Interface mutations in a minibinder against the UPF0316 protein GX510_06950

Target, UPF0316 protein GX510_06950 from Bacillota: MTFVLEYFLIFLARVVDVSLSTFRMLLVVKGRKYPAACIGFVEASIYIAALTRVLRNMDDPLKIVAYGLGFATGTILGSLLEEKVALGLATVEVVPQDGRETELETRLREAGFGVTVLAGRGLRGQRPVLMLSCDRKSIPAVDEIIRDVAPDSFVTILETRGIRGGVIPYRKAK

Starting minibinder, 73 residues: SEFEWKNHAYQGAHLLLMDAQVVRRAEGPGSPEARERIRIFEDHIREAAKGADSLLDYVVLAEFFLNLAELQQ

Co-folded model of the target and the binder:
């Protein structure tokens, strides 16, 4: 019989199912609710199929092992996928070198970043603070501009859970 | 039968998990809606755990409880 094939299919189904769960959550974070729902349907269908097969023969320890290893493998692959698909938003705060704040602001805006200048109001201290929100993948480009224009600047990078309004440079998407 | 009961219980748990995940991401972990969906999921898996009597049950439930822990962070 094809016992090896059945064990492999259970394992593969679990790997795919768990990996899709991670991808679904990445789409939810991006506000892509309809693609996320489609992936959810596929994920749930695959889960039901795998679970039903394992439950039909609960005495088979190899099916149970395939089920658990698929979960573990899918968790690892999903985590790797999340790392490679840097879908989050970041907020970059820069306290530039004296006399460089205008040039840095111009260069960042020319690169497509929406820059907000905070000076004395709403902040403690006497120095202008340049704030921008961008895709995490854009941080190297932002950092390069900062190093080119004002290399001694104090830079803070914050994880942004969400924003409303403003200008965000984005990856080309269609 | 025992197969049908467990199959429905765990399928329902998975759907509740997916719902709680979406609501938590959409409205934030501190929102009342997210907390309610997580509570419903937790209650369901704790009830399903009362019938656990095999290694498979423990493996399946361990996965659900790990996911619950992640939701509650």

The site is mostly helical. Binder helix 1 runs from target Leu55 and Met58, past the charged Glu43 and Arg24, to Met25 and Val29. Binder helix 3 lies against target Ile64, Tyr67 and Phe71 and forms a salt bridge with target Arg14. All structures and outcomes described here are model predictions, plausible but untested by experiment.

1. The first candidate puts leucine in place of Arg25 and isoleucine in place of Val60 in the starting binder, where these residues touch target Val29 and Tyr67, respectively. Computed binding goes up sharply, and this becomes the baseline. Leu25 rests against target Met25, Val28 and Val29, while Ile60 stays on Tyr67. That nonpolar patch probably suits leucine better than charged arginine, though either mutation may contribute.

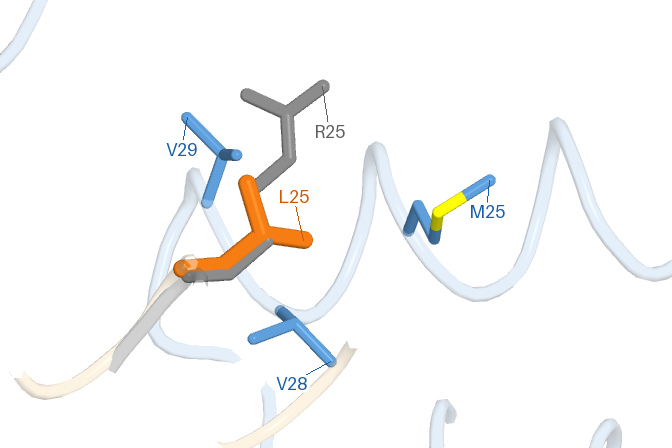
Leucine (orange) in place of binder Arg25 (gray), with target Met25, Val28 and Val29 (blue). Throughout, dashed lines are the polar contacts of just the one model drawn; only those that persist from model to model count as bonds in the text.

2. Tryptophan goes in place of Tyr10, which contacts target Leu51 and Leu55, and arginine in place of Phe64, which grazes target Tyr47. The candidate is expected to be a weaker binder and is set aside. Trp10 keeps only target Leu51, and Arg64 sits near target Arg14. Lost packing, repulsion between positive charges, or both could be responsible.

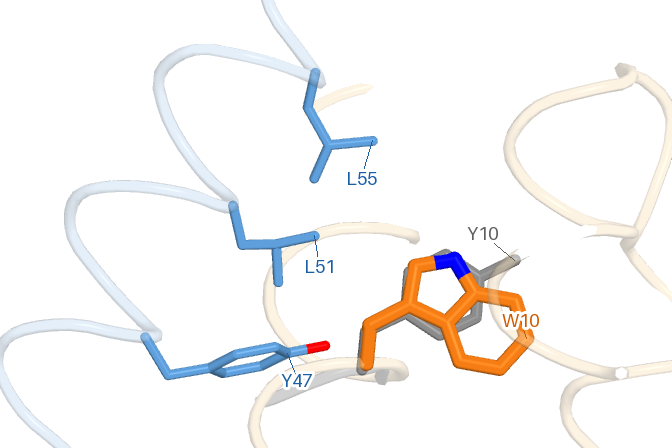
Tryptophan in place of binder Tyr10, with target Tyr47, Leu51 and Leu55.

3. The single mutation is asparagine in place of Val22, which only brushes target Arg24 and Val28. It is predicted to be helpful and joins the baseline. Asn22 hydrogen-bonds to target Arg24 and settles against Val28, which binder Leu25 no longer reaches. Giving the arginine a polar partner likely outweighs that loss.

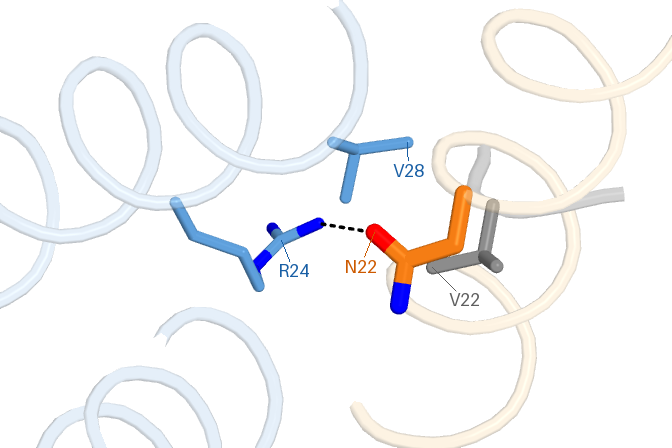
Asparagine in place of binder Val22, with target Arg24 and Val28.

4. This candidate has methionine in place of Phe3, valine in place of Gln11 and tyrosine in place of Asn22. Phe3 touches target Leu55 and Arg56, Gln11 target Ile48, and Asn22 target Arg24 and Val28. Computed binding goes down, so the baseline stands. Met3 shifts to target Met58, Val11 keeps Ile48, and Tyr22 keeps only Val28. Losing the Phe3 contacts or the Arg24 hydrogen bond may outweigh a new bond from binder His14 to target Glu43.

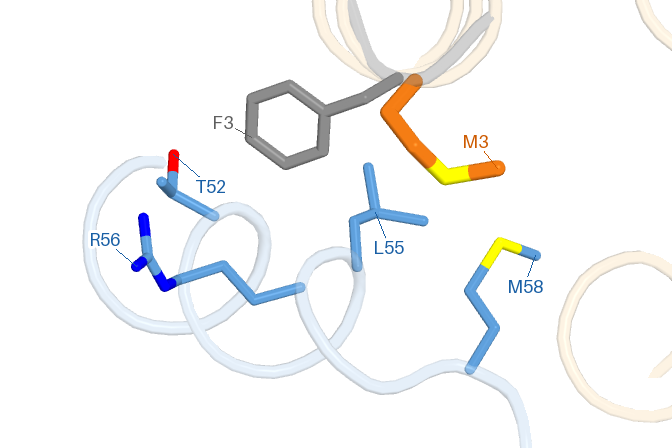
Methionine in place of binder Phe3, with target Thr52, Leu55, Arg56 and Met58.

5. Isoleucine in place of Tyr10, which lies on target Leu51 and Leu55, comes with valine in place of Glu63, which pairs with target Arg14 and touches Phe71. The combination is predicted to be very harmful and is dropped. The binder cannot be placed reliably, so its new contacts are unknown. Valine cannot form the salt bridge and isoleucine lacks the aromatic ring; either loss could matter.

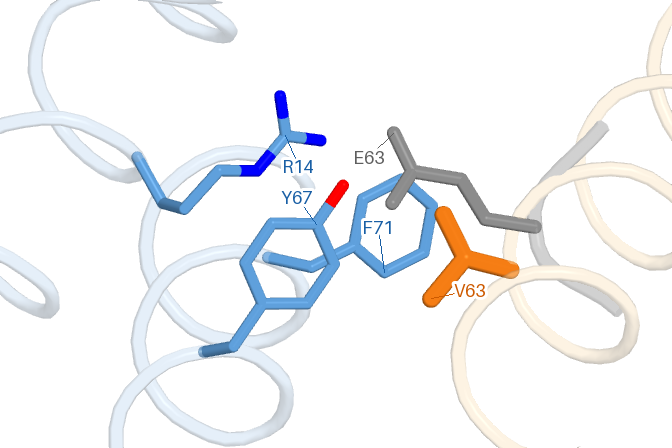
Valine in place of binder Glu63, with target Arg14, Tyr67 and Phe71.

6. Tyrosine is tried in place of Asp57, a helix 3 residue in marginal contact with target Met58. A weaker binder is expected, and Asp57 stays. Tyr57 lies against Met58, but binder Lys6 loses that residue and binder Tyr10 loses target Leu55. The large ring appears to gain its contact at the expense of helix 1.

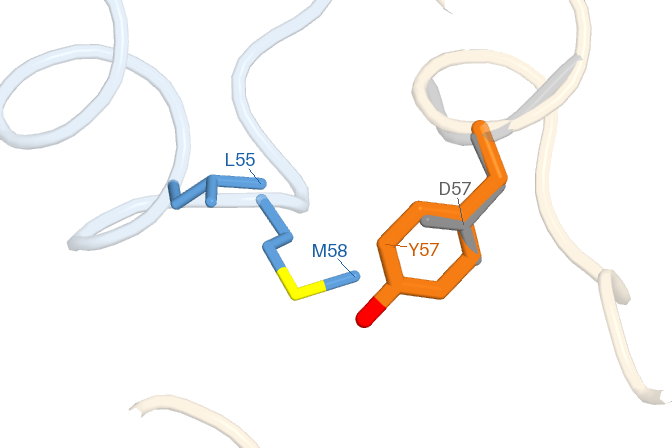
Tyrosine in place of binder Asp57, with target Leu55 and Met58.

7. Alanine goes in place of Leu56, which sits among target Val54, Leu55, Met58 and Ile64. Computed binding is about the same, and the baseline is retained. Ala56 still meets target Met58 and Ile64, suggesting that leucine's longer reach adds little.

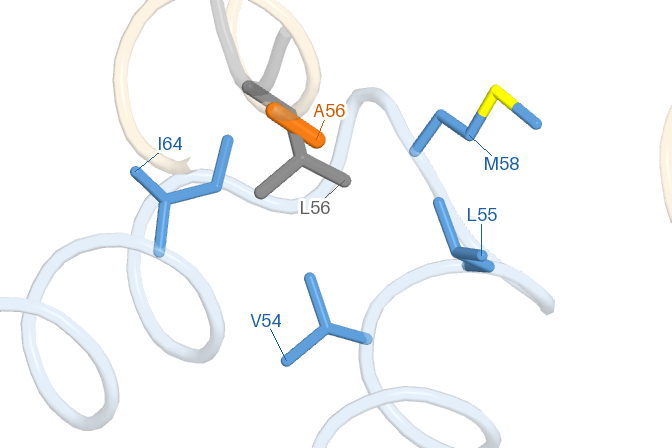
Alanine in place of binder Leu56, with target Val54, Leu55, Met58 and Ile64.

8. The mutations are leucine in place of Phe3, which rests on target Leu55 and Arg56, and tyrosine in place of His14, which touches target Glu43 and Tyr47. Together they are predicted to be harmful, and neither is kept. Tyr14 retains both neighbours and adds a hydrogen bond to Glu43, while Leu3 moves to target Met58, as methionine does. Position 3 may prefer an aromatic ring, although extra bulk at 14 could also cost something.

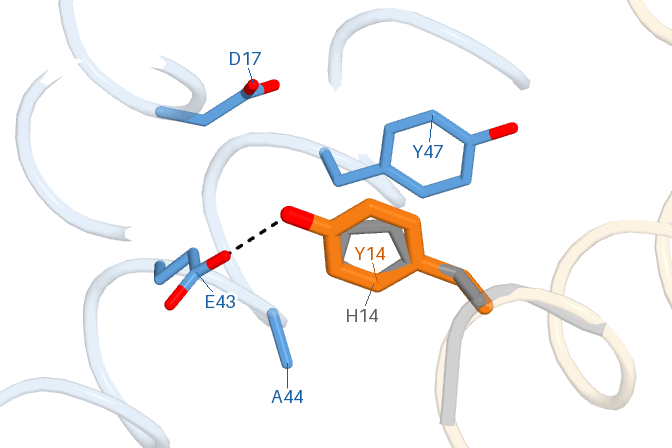
Tyrosine in place of binder His14, with target Asp17, Glu43, Ala44 and Tyr47.

9. Tyrosine in place of Met18 is combined with aspartate in place of the binder's own Arg24. Met18 spans target Arg24, Gly40, Glu43 and Ala44, whereas binder Arg24 has no lasting contact with the target. Computed binding goes down steeply, and the baseline stands. Tyr18 keeps only target Arg24 and Gly40, Asp24 finds no steady partner, and binder Asn22 loses target Val28. A rigid ring may fit poorly against this helix, though an indirect effect of the charge reversal is possible.

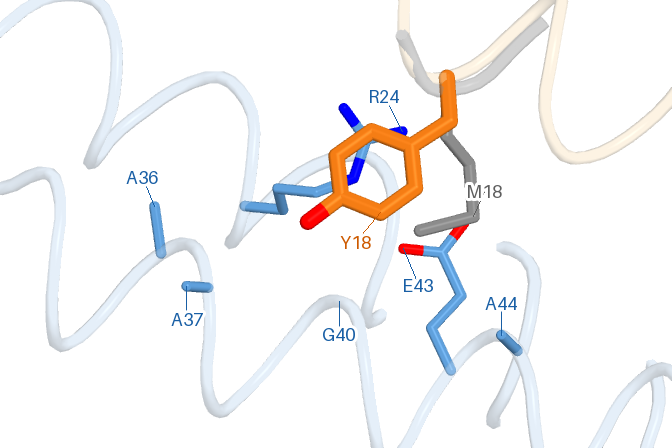
Tyrosine in place of binder Met18, with target residues including Arg24, Gly40, Glu43 and Ala44.

10. Phenylalanine goes in place of Leu25, which contacts target Met25 and Val29. The mutation is predicted to be harmless, with no clear gain, and is not adopted. Phe25 touches the same pair, while binder Asn22 loses target Val28. The patch seems to accept either hydrophobic side chain without rewarding size.

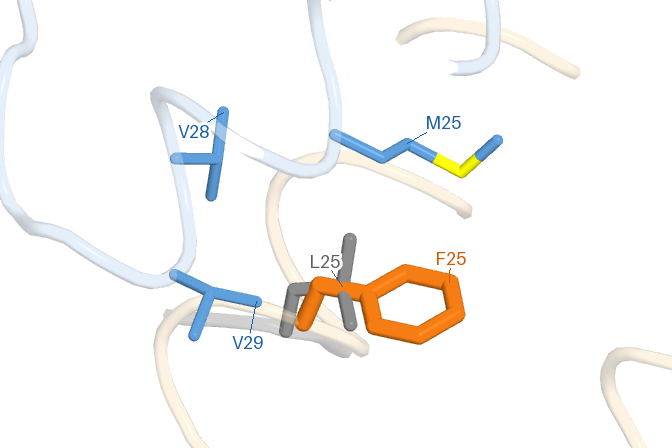
Phenylalanine in place of binder Leu25, with target Met25, Val28 and Val29.

11. This candidate has phenylalanine in place of Asn7 and alanine in place of both Gln11 and Leu56. Asn7 hydrogen-bonds to target Thr52 and touches Leu55, Gln11 meets target Ile48, and Leu56 contacts target Val54, Leu55, Met58 and Ile64. It is expected to be a stronger binder and becomes the baseline. Phe7 takes over target Ile48, Ala11 skims Tyr47, Ile48 and Leu51, and Ala56 keeps Met58 and Ile64. Binder Lys6 gains target Leu55, and binder His14 hydrogen-bonds to target Glu43. Removing polar bulk from a nonpolar surface may seat helix 1 better, but the gain cannot be assigned to one mutation.

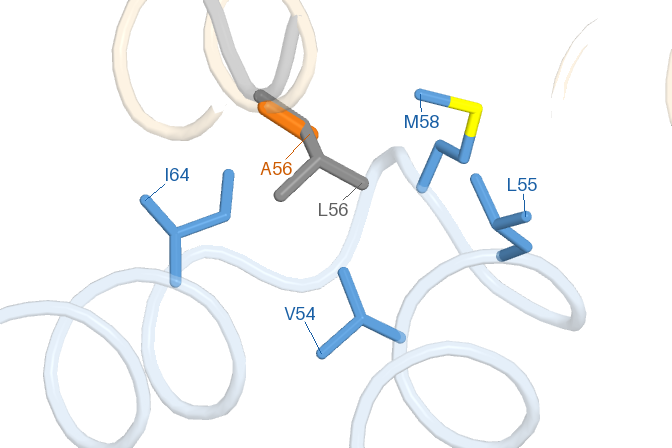
Alanine in place of binder Leu56, with target Val54, Leu55, Met58 and Ile64.

12. Glutamate goes in place of Tyr10, which covers target Leu51 and Leu55, and phenylalanine in place of Leu66, which just reaches target Phe71. A much weaker binder is predicted, and the pair is discarded. Phe66 now rests on Phe71, but Glu10 keeps only Leu51, and binder His14 loses its hydrogen bond. A charge against the target's leucines is a likely cost, although it is not tested alone.

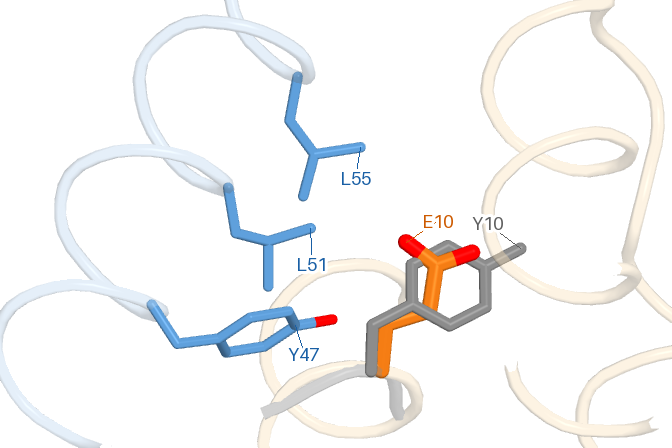
Glutamate in place of binder Tyr10, with target Tyr47, Leu51 and Leu55.

13. Valine in place of Lys6, which lies along target Leu55 and Met58, accompanies glutamine in place of Leu25, which touches target Met25 and Val29. Computed binding goes down, leaving the baseline as it is. Val6 reaches only Leu55, and Gln25 trades Val29 for Val28. Binder Tyr10 also loses target Leu55, and His14 its hydrogen bond. Shorter reach at 6 and polarity at 25 are both plausible causes.

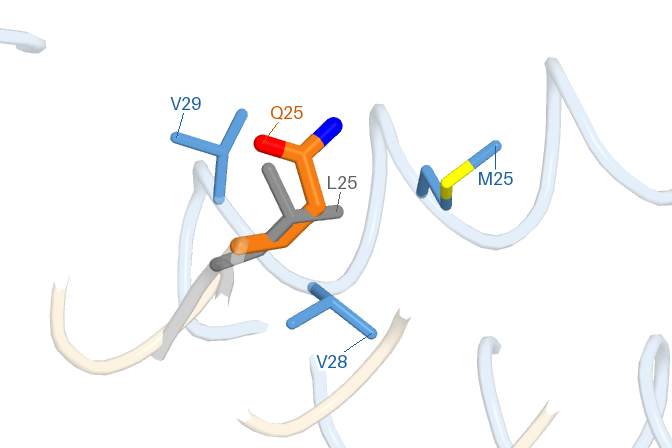
Glutamine in place of binder Leu25, with target Met25, Val28 and Val29.

14. Leucine goes in place of Phe7, which contacts target Ile48, and threonine in place of Asn22, which engages target Arg24 and Val28. Computed binding holds about level, and the baseline is kept. Leu7 moves to target Leu51 and Leu55 while binder Ala11 picks up Ile48. Thr22 preserves both the Arg24 hydrogen bond and the Val28 contact, so a hydroxyl can apparently stand in for the amide.

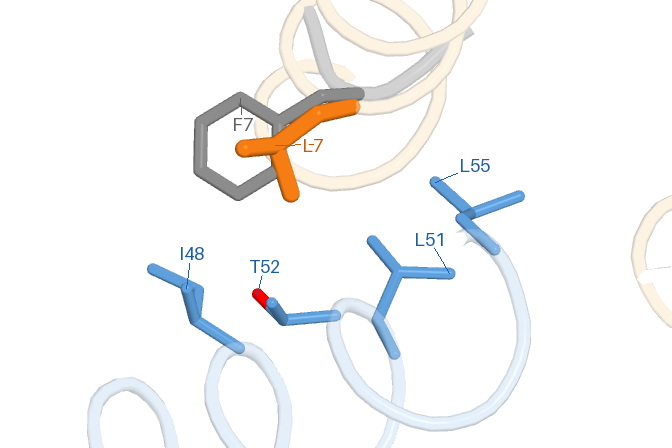
Leucine in place of binder Phe7, with target Ile48, Leu51, Thr52 and Leu55.

15. Leucine in place of Phe7, the neighbour of target Ile48, now comes with glutamine in place of Met18, which spans target Arg24, Gly40, Glu43 and Ala44. The pair is predicted to be harmless but is not carried forward. Leu7 again meets target Leu51 and Leu55. Gln18 touches target Arg24 and hydrogen-bonds to Glu43 and the Gly40 backbone. Its methionine-like length and new bonds probably offset the lost Ala44 contact.

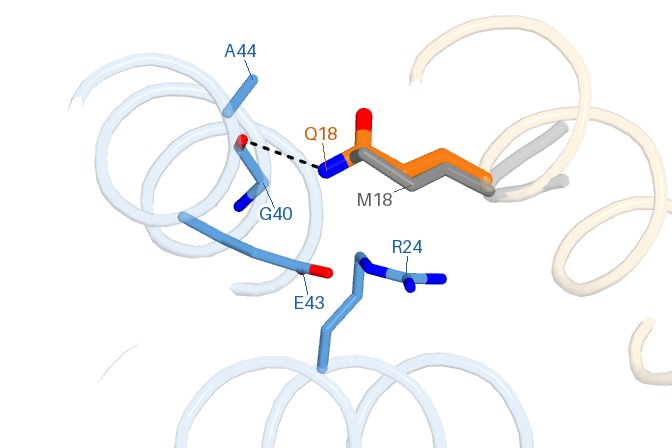
Glutamine in place of binder Met18, with target Arg24, Gly40, Glu43 and Ala44.

16. The single mutation is serine in place of Phe7, which rests on target Ile48. The candidate is expected to bind about as well as the baseline, which stays. Ser7 only grazes target Leu51, Thr52 and Leu55, and binder Ala11 takes up Ile48. The ring therefore seems dispensable in this background.

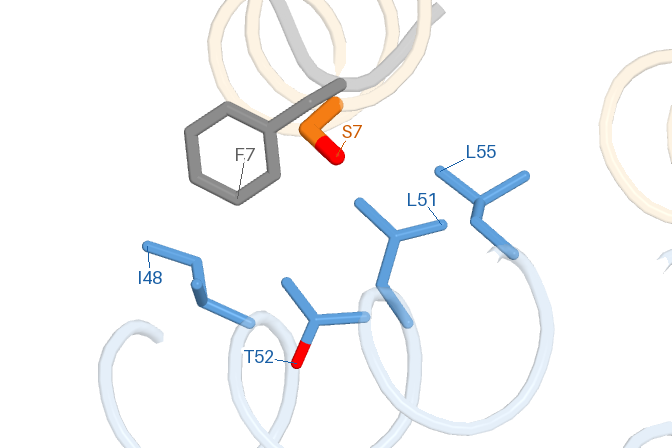
Serine in place of binder Phe7, with target Ile48, Leu51, Thr52 and Leu55.

17. Isoleucine goes in place of Lys6, which touches target Leu55 and Met58, and threonine in place of Met18, which contacts target Arg24, Gly40, Glu43 and Ala44. The mutations are predicted to be harmful together and are dropped. Ile6 keeps only Leu55 and Thr18 only Arg24, while binder Tyr10 loses target Leu55 and His14 its hydrogen bond. These shorter, branched side chains may lack the necessary reach.

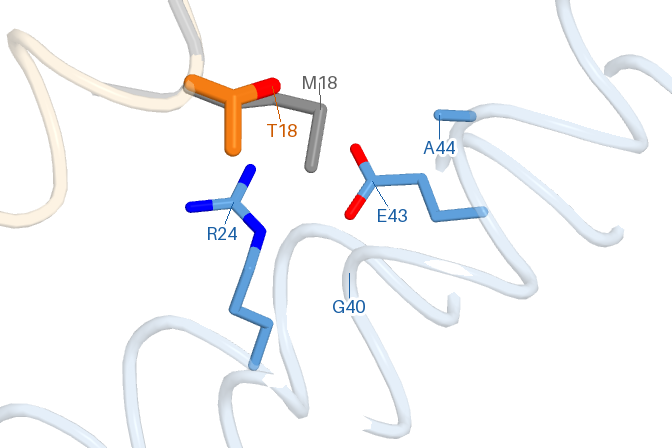
Threonine in place of binder Met18, with target Arg24, Gly40, Glu43 and Ala44.

The best design is candidate 11, which differs from the start in carrying Phe7, Ala11, Asn22, Leu25, Ala56 and Ile60. Its interface is modelled with confidence, and it is expected to be a much stronger binder than the start.

Final sequence: SEFEWKFHAYAGAHLLLMDAQNVRLAEGPGSPEARERIRIFEDHIREAAKGADSLADYVILAEFFLNLAELQQ

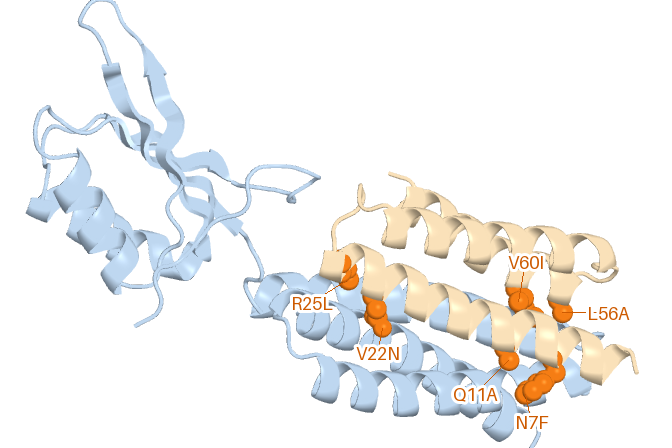
The final complex, with the target pale blue, the binder pale orange and side chains that differ from the start as orange spheres.

For this target, the predictions favor a helix 1 with hydrophobic contacts at both ends and polar partners between them. At one end, aromatic Phe3 and Tyr10 and the long Lys6 cover target Leu51, Leu55 and Met58. At the other, leucine or phenylalanine at 25 meets target Met25 and Val29. In between, His14 pairs with target Glu43, a flexible methionine or glutamine at 18 lies over target Gly40, and asparagine or threonine at 22 joins binder Gln21 in hydrogen-bonding to target Arg24. With alanine at 11, position 7 is tolerant. On helix 3, the favored design keeps nonpolar residues at 55, 56, 59 and 60 against target Ile64 and Tyr67, with alanine sufficient at 56, and Glu63 opposite target Arg14.

The predictions disfavor tyrosine at binder position 57. On the less certain evidence of combined mutations, they also argue against replacing Phe3, Tyr10 or Glu63, short branched residues at 6 or 18, tyrosine at 14, 18 or 22, polar residues at 25, and positive charge near target Arg14.